Researcher: One leucine stands out on this target. It sits in a loop between an aspartate and a proline, and it offers a greasy foothold among many charged neighbours. The target is the META domain-containing protein from Paracoccus, possibly one domain of it, and the binder is a nanobody. Both are numbered sequentially along the chains shown.

Target: MTSWPKLIPLLLMSACSTPELPEAQRINGVDWILVEMDGLPWGADVSLRIDGDRLTGVGPCNAYAAAQAATPPGFAARGIEPTDLPCADSERRRAEAEYIDRLGRVEAMRRDGSRLVLTGPGTEMIFAKREARGDEVF

Starting binder: EVQLVESGGGLVQTGDSLRLSCAASGSISRFDIMAWFRQAPGKQRELVARVDLGGSTDYADFAKVRFTISRDTAKQTVYLQMSSLRPEDTAVYYCAVAQGPDLYWGQGTQVTVSS

Co-folded model of the target and the binder:
Amino acid sequence: MTSWPKLIPLLLMSACSTPELPEAQRINGVDWILVEMDGLPWGADVSLRIDGDRLTGVGPCNAYAAAQAATPPGFAARGIEPTDLPCADSERRRAEAEYIDRLGRVEAMRRDGSRLVLTGPGTEMIFAKREARGDEVF
Amino acid sequence: EVQLVESGGGLVQTGDSLRLSCAASGSISRFDIMAWFRQAPGKQRELVARVDLGGSTDYADFAKVRFTISRDTAKQTVYLQMSSLRPEDTAVYYCAVAQGPDLYWGQGTQVTVSS
């Protein structure tokens, strides 16, 4: 007669409920605002939102979208596609081109306190949360 | 698809005010950017002002003092309040909306400012 280990993990079956991730760990569904590039303050308006395999955001000139092609904590922005809004300001065009190029280099992401950190070869980007605006009409 | 309905253009005198409105309709419920551009005869289309979903605004230098952009996200409508209008503000004004890679333009509304 084969000895059978008793089923102890009734508590494992009761773990069918999944708690909501703590705010300190959440990355998806957050409006991230770029604040540092390679250790230096970043002055141009850049946002990023991560929703599973979808990336969206707003750069200095254009909105953009991409696929998130890696499994967390990996990050791989694939097929980055900005809109084609006219943009006469050369500083904004340069900042947007730099951000898009750097975003394409990112290979990993982590949450560090209230910040999101994206890293890759020769690239580190630090994002802060956008403050919630509630129901205001702008 | 998305349809944009612009209104509020017309003929006014120097010093007058106008408010332009652009209502977006269709299957998209939120836009990352809503913006106003203008094009005077013989010139390239240029940014007047834009507002993003988070409420951050950006203005061309000529618009910073005299023009105000706002949006009503629930109505998917963007406004341009123009004050102290000058003859050089004469142009076709275009509404633009963006979501991800998708960009939509209105047909334009004429603003003419007489001296």

Modeller: That leucine is the target's L85. In the starting complex the binder's I33, F37, L103 and W105 all pack against it. Nearby, the binder's R50 hydrogen-bonds to target backbone around C61, and its D58 forms a salt bridge with the target's R92. Everything here, structures and effects alike, is computed by modelling the complex and judging its interface; none of it is measured.

Researcher: The starting binder is the first template, then. Step one is a single substitution in CDR2, S56K. The serine only grazes the target's D45 and R130. Does predicted binding survive S56K intact?

Modeller: Yes, intact, but with no gain, so the template stays. K56 lies against the target's D45 and forms a salt bridge with it. Meanwhile the binder's I33 loses its packing on L85, and R50 loses a hydrogen bond to the backbone of C61. Those losses may offset the new charge pairing.

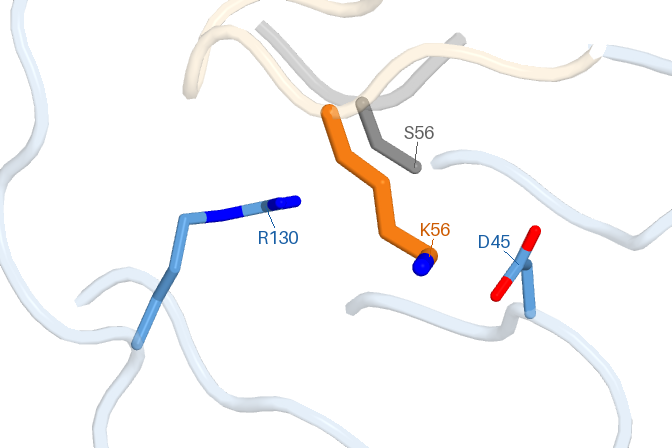
S56K, with the old side chain in gray, the new one in orange and the target's D45 and R130 in blue. Throughout, dashed lines are the polar contacts of just the one model drawn; the text goes by what most predictions agree on, which may be fewer bonds.

Researcher: Next is P101I, in CDR3. The proline packs on the target's A65 and E81. Is P101I predicted to be harmful or helpful to the complex?

Modeller: Harmful, so the template is unchanged. I101 still rests on E81 but no longer on A65, and the neighbouring L103 loses its contact with the target's T83. The reduced packing is a likely reason.

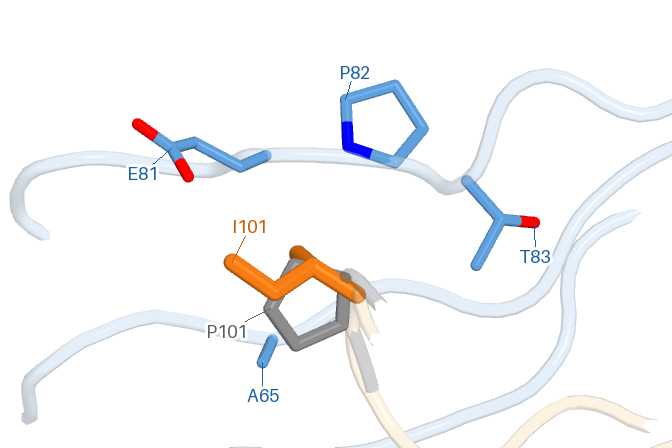
P101I beside the target's A65, E81, P82 and T83.

Researcher: Now three substitutions together: F31Q in CDR1, with G54L and D58Q in CDR2. F31 has no steady contact with the target, G54 lightly touches R130, R133 and F138, and D58 holds the salt bridge with R92. Does the trio improve predicted binding?

Modeller: Yes, and it becomes the new template. Q31 hydrogen-bonds to the target's D31 and packs on R49 and T56. L54 packs on R130 and A132. Q58 gives up the salt bridge but hydrogen-bonds to D45, R92 and the backbone of P60. The binder's A98 also gains packing on T83 and L85, although L103 loses T83. The new contacts probably outweigh the lost ones, but this step cannot say which substitution matters most.

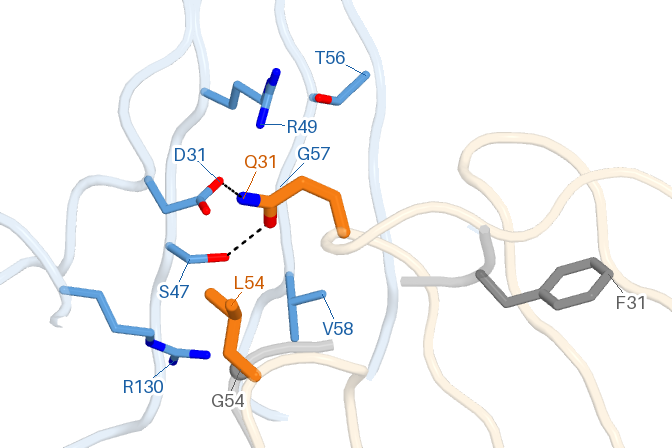
F31Q and G54L, with the old binder laid onto the new pose, near the target's D31, S47, R49, T56, G57, V58 and R130.

Researcher: From that template, two CDR3 substitutions: A96V and G100A. A96 only brushes L85, while G100 sits lightly against R54, A63, Y64, A65 and T83. Is the pair a predicted upgrade over the template?

Modeller: Yes, it's an upgrade, and the pair is carried forward. A100 now packs on the target's A63, Y64 and A65, and L103 regains T83. V96 still only brushes L85. Against that, Q58 loses its hydrogen bond to D45, and W105 its packing on P86. The added methyl group at position 100 plausibly helps fill that surface, but the two substitutions are not tested apart.

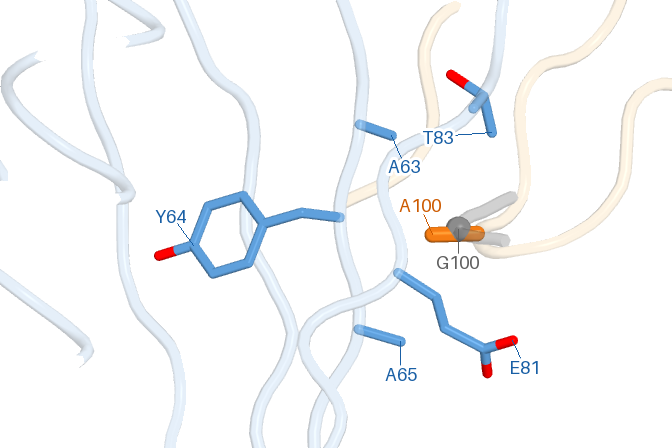
G100A beside the target's A63, Y64, A65, E81 and T83.

Researcher: The next step combines I33P in CDR1 with D52E and L54F in CDR2. I33 packs on V58, N62, A63 and L85. D52 just reaches V58. L54 packs on D31 and R130, and its backbone hydrogen-bonds to R130. A colleague thinks this variant binds more poorly than the template. Is that the prediction?

Modeller: Yes, your colleague's view matches it, and the predicted drop is large. The template stays. P33 keeps V58 and A63 but loses N62 and L85, E52 finds no steady partner, and F54 retains only the packing on R130. The binder's R30 loses its salt bridge with the target's D31, and Q31 its hydrogen bonds to D31 and S47. Losing so many contacts at once fits the result, though blame cannot be divided among the three.

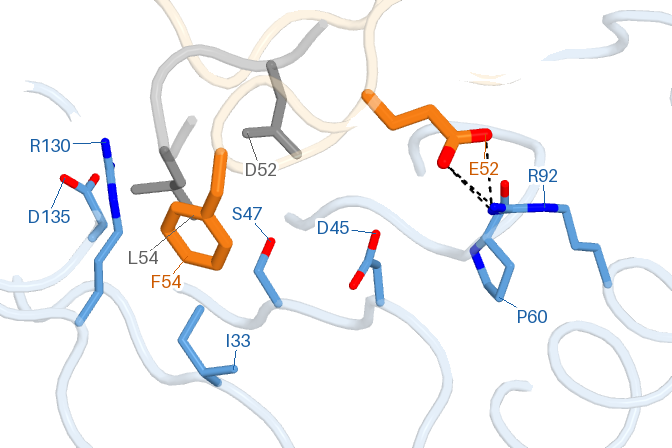
L54F and D52E near the target's I33, D45, S47, P60, R92, R130 and D135.

Researcher: Back to position 56 with S56I. In the present template the serine hydrogen-bonds to the target's D45. Is the target predicted to be bound less tightly after S56I?

Modeller: No, about equally tightly, so the template stands. I56 packs on D45 in place of the hydrogen bond. With lysine also neutral here, the position looks tolerant of quite different side chains.

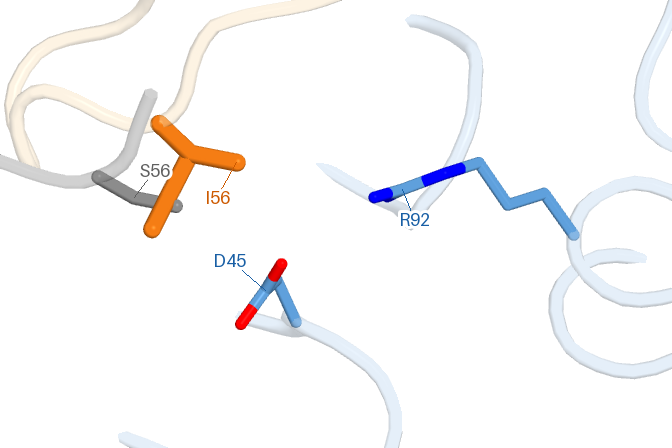
S56I beside the target's D45 and R92.

Researcher: Three more together: R30T in CDR1, L54V in CDR2 and A98K in CDR3. R30 packs on the target's D31 and forms salt bridges with D31 and E136. L54 packs on D31 and R130 and has its backbone hydrogen bond to R130. A98 packs on T83 and L85. Does predicted binding survive?

Modeller: No, it weakens drastically, and the template is kept. The variant yields no trustworthy placement on the target, so no new contacts can be described. Threonine cannot replace arginine's charge beside D31 and E136, and lysine puts a charge where a small alanine met L85. Either could contribute, but the step does not separate them.

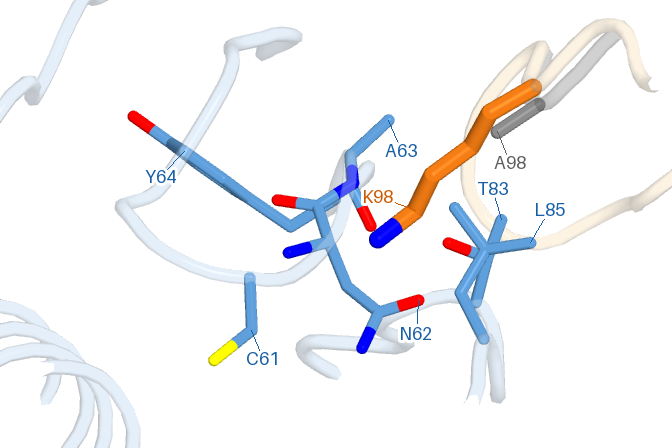
A98K, with the variant laid onto the template's pose, near the target's C61, N62, A63, Y64, T83 and L85.

Researcher: A single CDR3 substitution now, L103I. The leucine packs on T83 and L85. Is the change predicted to be harmful or helpful?

Modeller: Neither; it's roughly neutral, and the template remains. I103 packs on T83 and L85 and also meets D84. The two side chains are similar in size and equally greasy, which probably explains the small effect.

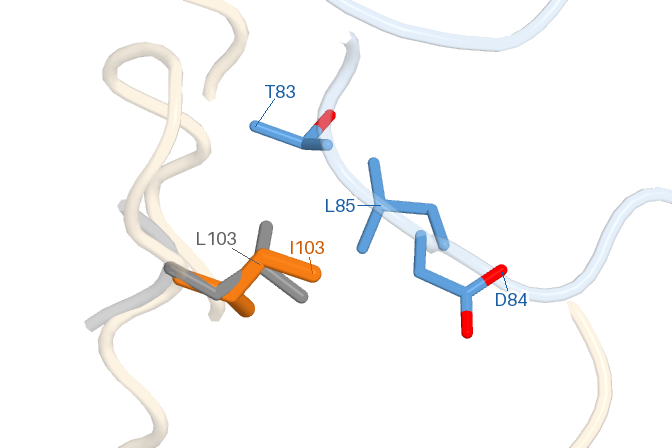
L103I beside the target's T83, D84 and L85.

Researcher: Position 103 returns in a trio: L103G and P101N in CDR3, with D52I in CDR2. L103 covers T83 and L85, P101 packs on E81, and D52 barely meets V58. Does this combination improve predicted binding?

Modeller: No, it makes it far worse, so the template holds. I52 does gain packing on D45 and V58, and N101 packs on A65 and E81 and hydrogen-bonds to E81. But G103 hardly reaches T83 and no longer covers L85, and the binder's F37 also loses L85. Removing a greasy side chain there is a plausible cause, though not an isolated one.

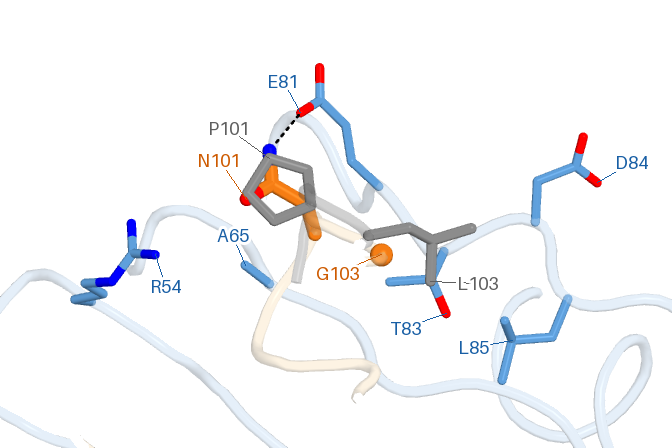
P101N and L103G beside the target's R54, A65, E81, T83, D84 and L85.

Researcher: Then L53N, alone in CDR2. The leucine makes no steady contact with the target. Is L53N a predicted upgrade over the template?

Modeller: Yes, an upgrade, and it becomes the new template. N53 hydrogen-bonds to the target's S47, packs on V58, and its backbone hydrogen-bonds to R130. Around it, R50 gains packing on C61 and a hydrogen bond to the backbone of P86, while S56 hydrogen-bonds to R92. A polar side chain seems to suit this spot by S47 better than a greasy one.

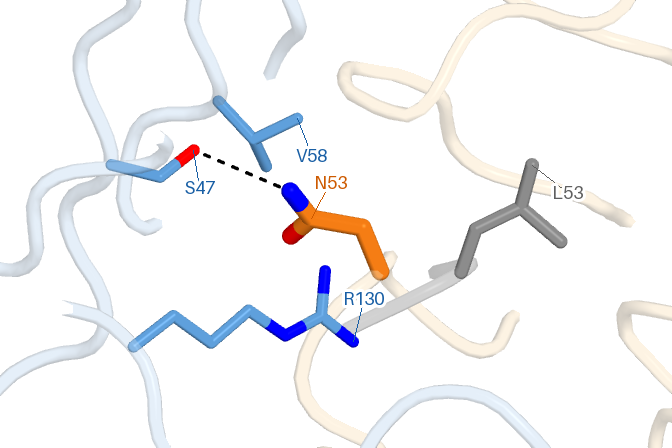
L53N beside the target's S47, V58 and R130.

Researcher: Two positions along in CDR2 comes G55F. The glycine only skims the target's F138. My colleague expects this variant to bind more poorly than the template. Do the predictions agree?

Modeller: No, predicted binding is comparable, and the template does not change. F55 packs on the target's I33, D45, V46, S47 and V58. Yet the binder's R50 loses its packing on C61 and its hydrogen bond to the backbone of P86. That trade may be why a large aromatic ring brings no net gain.

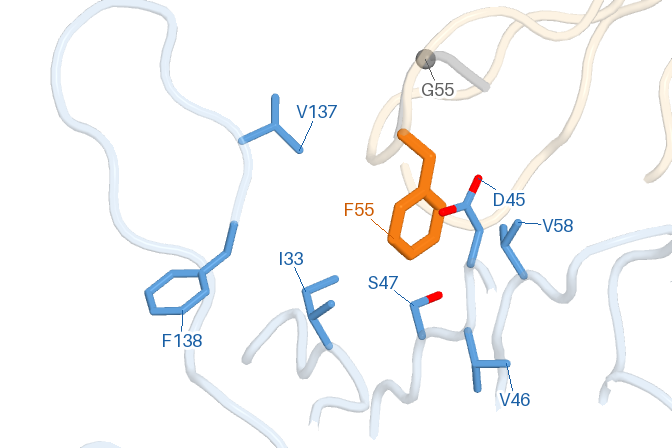
G55F near the target's I33, D45, V46, S47, V58, V137 and F138.

Researcher: Now N53Q with Q58W, both in CDR2. N53 has the contacts with S47, V58 and R130 just described. Q58 packs on R92 and hydrogen-bonds to the backbone of P60. Will the target be bound less tightly, by prediction?

Modeller: No, about equally tightly; the template stays. Q53 reproduces all of N53's contacts, as its similar chemistry would suggest. W58 still packs on R92 but gives up the hydrogen bond to P60, and S56 loses its own to R92.

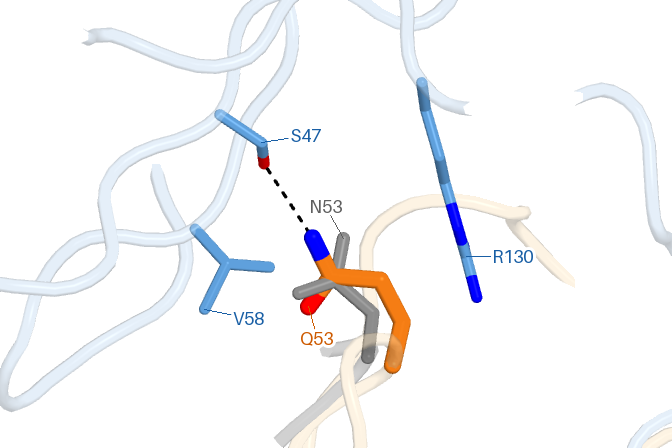
N53Q beside the target's S47, V58 and R130.

Researcher: Next, Q31H in CDR1. The glutamine hydrogen-bonds to the target's D31 and S47 and packs on R49, T56 and G57. Does predicted binding survive Q31H intact?

Modeller: No, it weakens, and the template is retained. H31 keeps the packing and the hydrogen bond to D31, but exchanges S47 for T56. Elsewhere R50 loses the backbone of P86, and N53 its packing on V58. Those knock-on losses may matter more than the exchange itself, but the contacts give only a partial explanation.

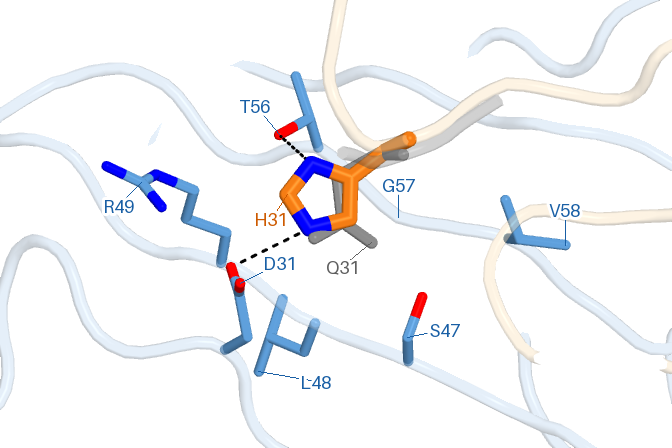
Q31H near the target's D31, S47, L48, R49, T56, G57 and V58.

Researcher: Another trio: R50L and G55L in CDR2, P101W in CDR3. R50 hydrogen-bonds to the backbone of C61 and P86 and packs on C61 and L85. G55 skims F138, and P101 packs on E81. Is the trio predicted to be harmful or helpful?

Modeller: Harmful, by a wide margin, and the template stays. Again the modelled complex has no dependable pose, so the new contacts are unknown. Leucine's side chain cannot form the hydrogen bonds that R50 makes, a likely contributor, but the trio leaves the shares unresolved.

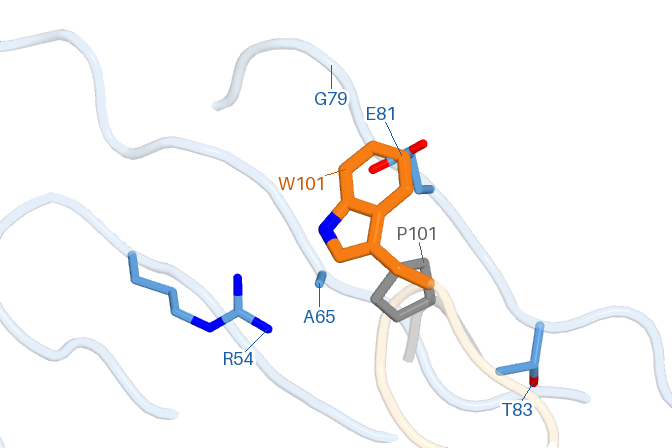
P101W, with the variant laid onto the template's pose, near the target's R54, A65, G79, E81 and T83.

Researcher: Then I33N in CDR1 with N53W in CDR2. I33 packs on V58, N62 and L85; N53 has its contacts with S47, V58 and R130. Does the pair improve predicted binding?

Modeller: No, it makes it far worse, so the template is not replaced. The binder shifts on the target. N33 only grazes V58 and A63, W53 packs on D31 instead of its former partners, and Q31 loses its hydrogen bonds to D31 and S47. Putting a polar side chain in a greasy contact is a probable factor, inseparable here from the tryptophan.

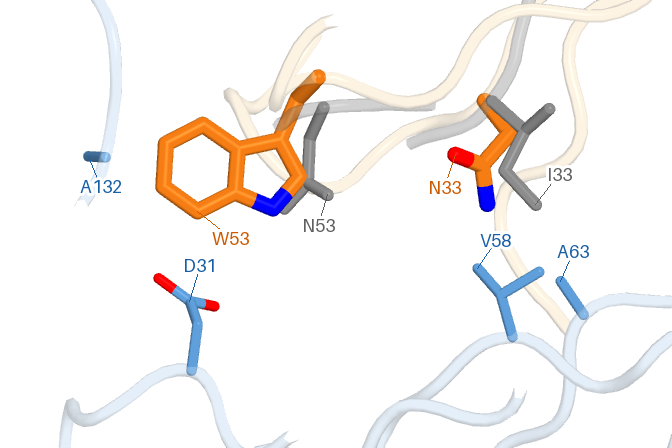
N53W and I33N, with the old binder laid onto the new pose, near the target's D31, V58, A63 and A132.

Researcher: Which design stands as the overall best?

Modeller: The template that L53N produced. It carries F31Q, L53N, G54L, D58Q, A96V and G100A, and its predicted binding is far better than the starting binder's.

Best design: EVQLVESGGGLVQTGDSLRLSCAASGSISRQDIMAWFRQAPGKQRELVARVDNLGSTQYADFAKVRFTISRDTAKQTVYLQMSSLRPEDTAVYYCVVAQAPDLYWGQGTQVTVSS

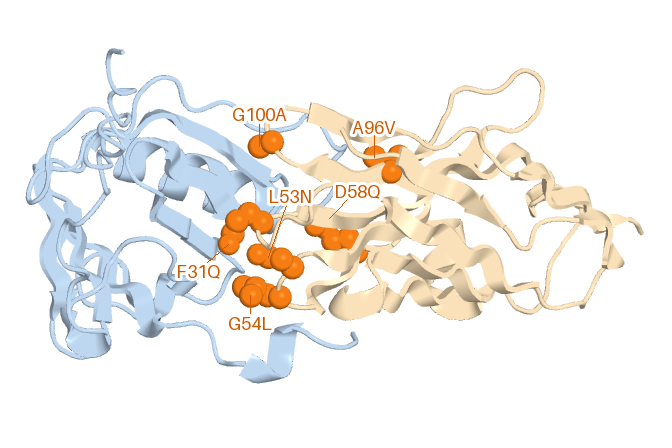
The whole complex, with the target in pale blue, the binder in pale orange and the side chains that differ from the start as orange spheres.

Researcher: So what does this target want from a binder?

Modeller: The predictions favor greasy side chains around L85. Position 103 accepts leucine or isoleucine, while glycine appears only in a failing trio. Isoleucine suits position 33; proline and asparagine there both belong to failing combinations. Small alanines fit at 98 and 100, and proline at 101 is favored over isoleucine.

Around that patch, polar groups do the work. Glutamine at 31 is favored over histidine, and asparagine at 53 over leucine, with glutamine apparently tolerated. Arginines at 30 and 50 look worth keeping, for the acids D31 and E136 and for the backbone of C61 and P86, though their replacements were only tried in groups. The same doubt covers leucine at 54 and glutamine at 58.

Positions 55 and 56 are forgiving: phenylalanine at the first, and lysine or isoleucine at the second, change little. What to avoid, on these predictions, is stripping the greasy cover from L85, or trading away R50's contacts for new ones at the edge.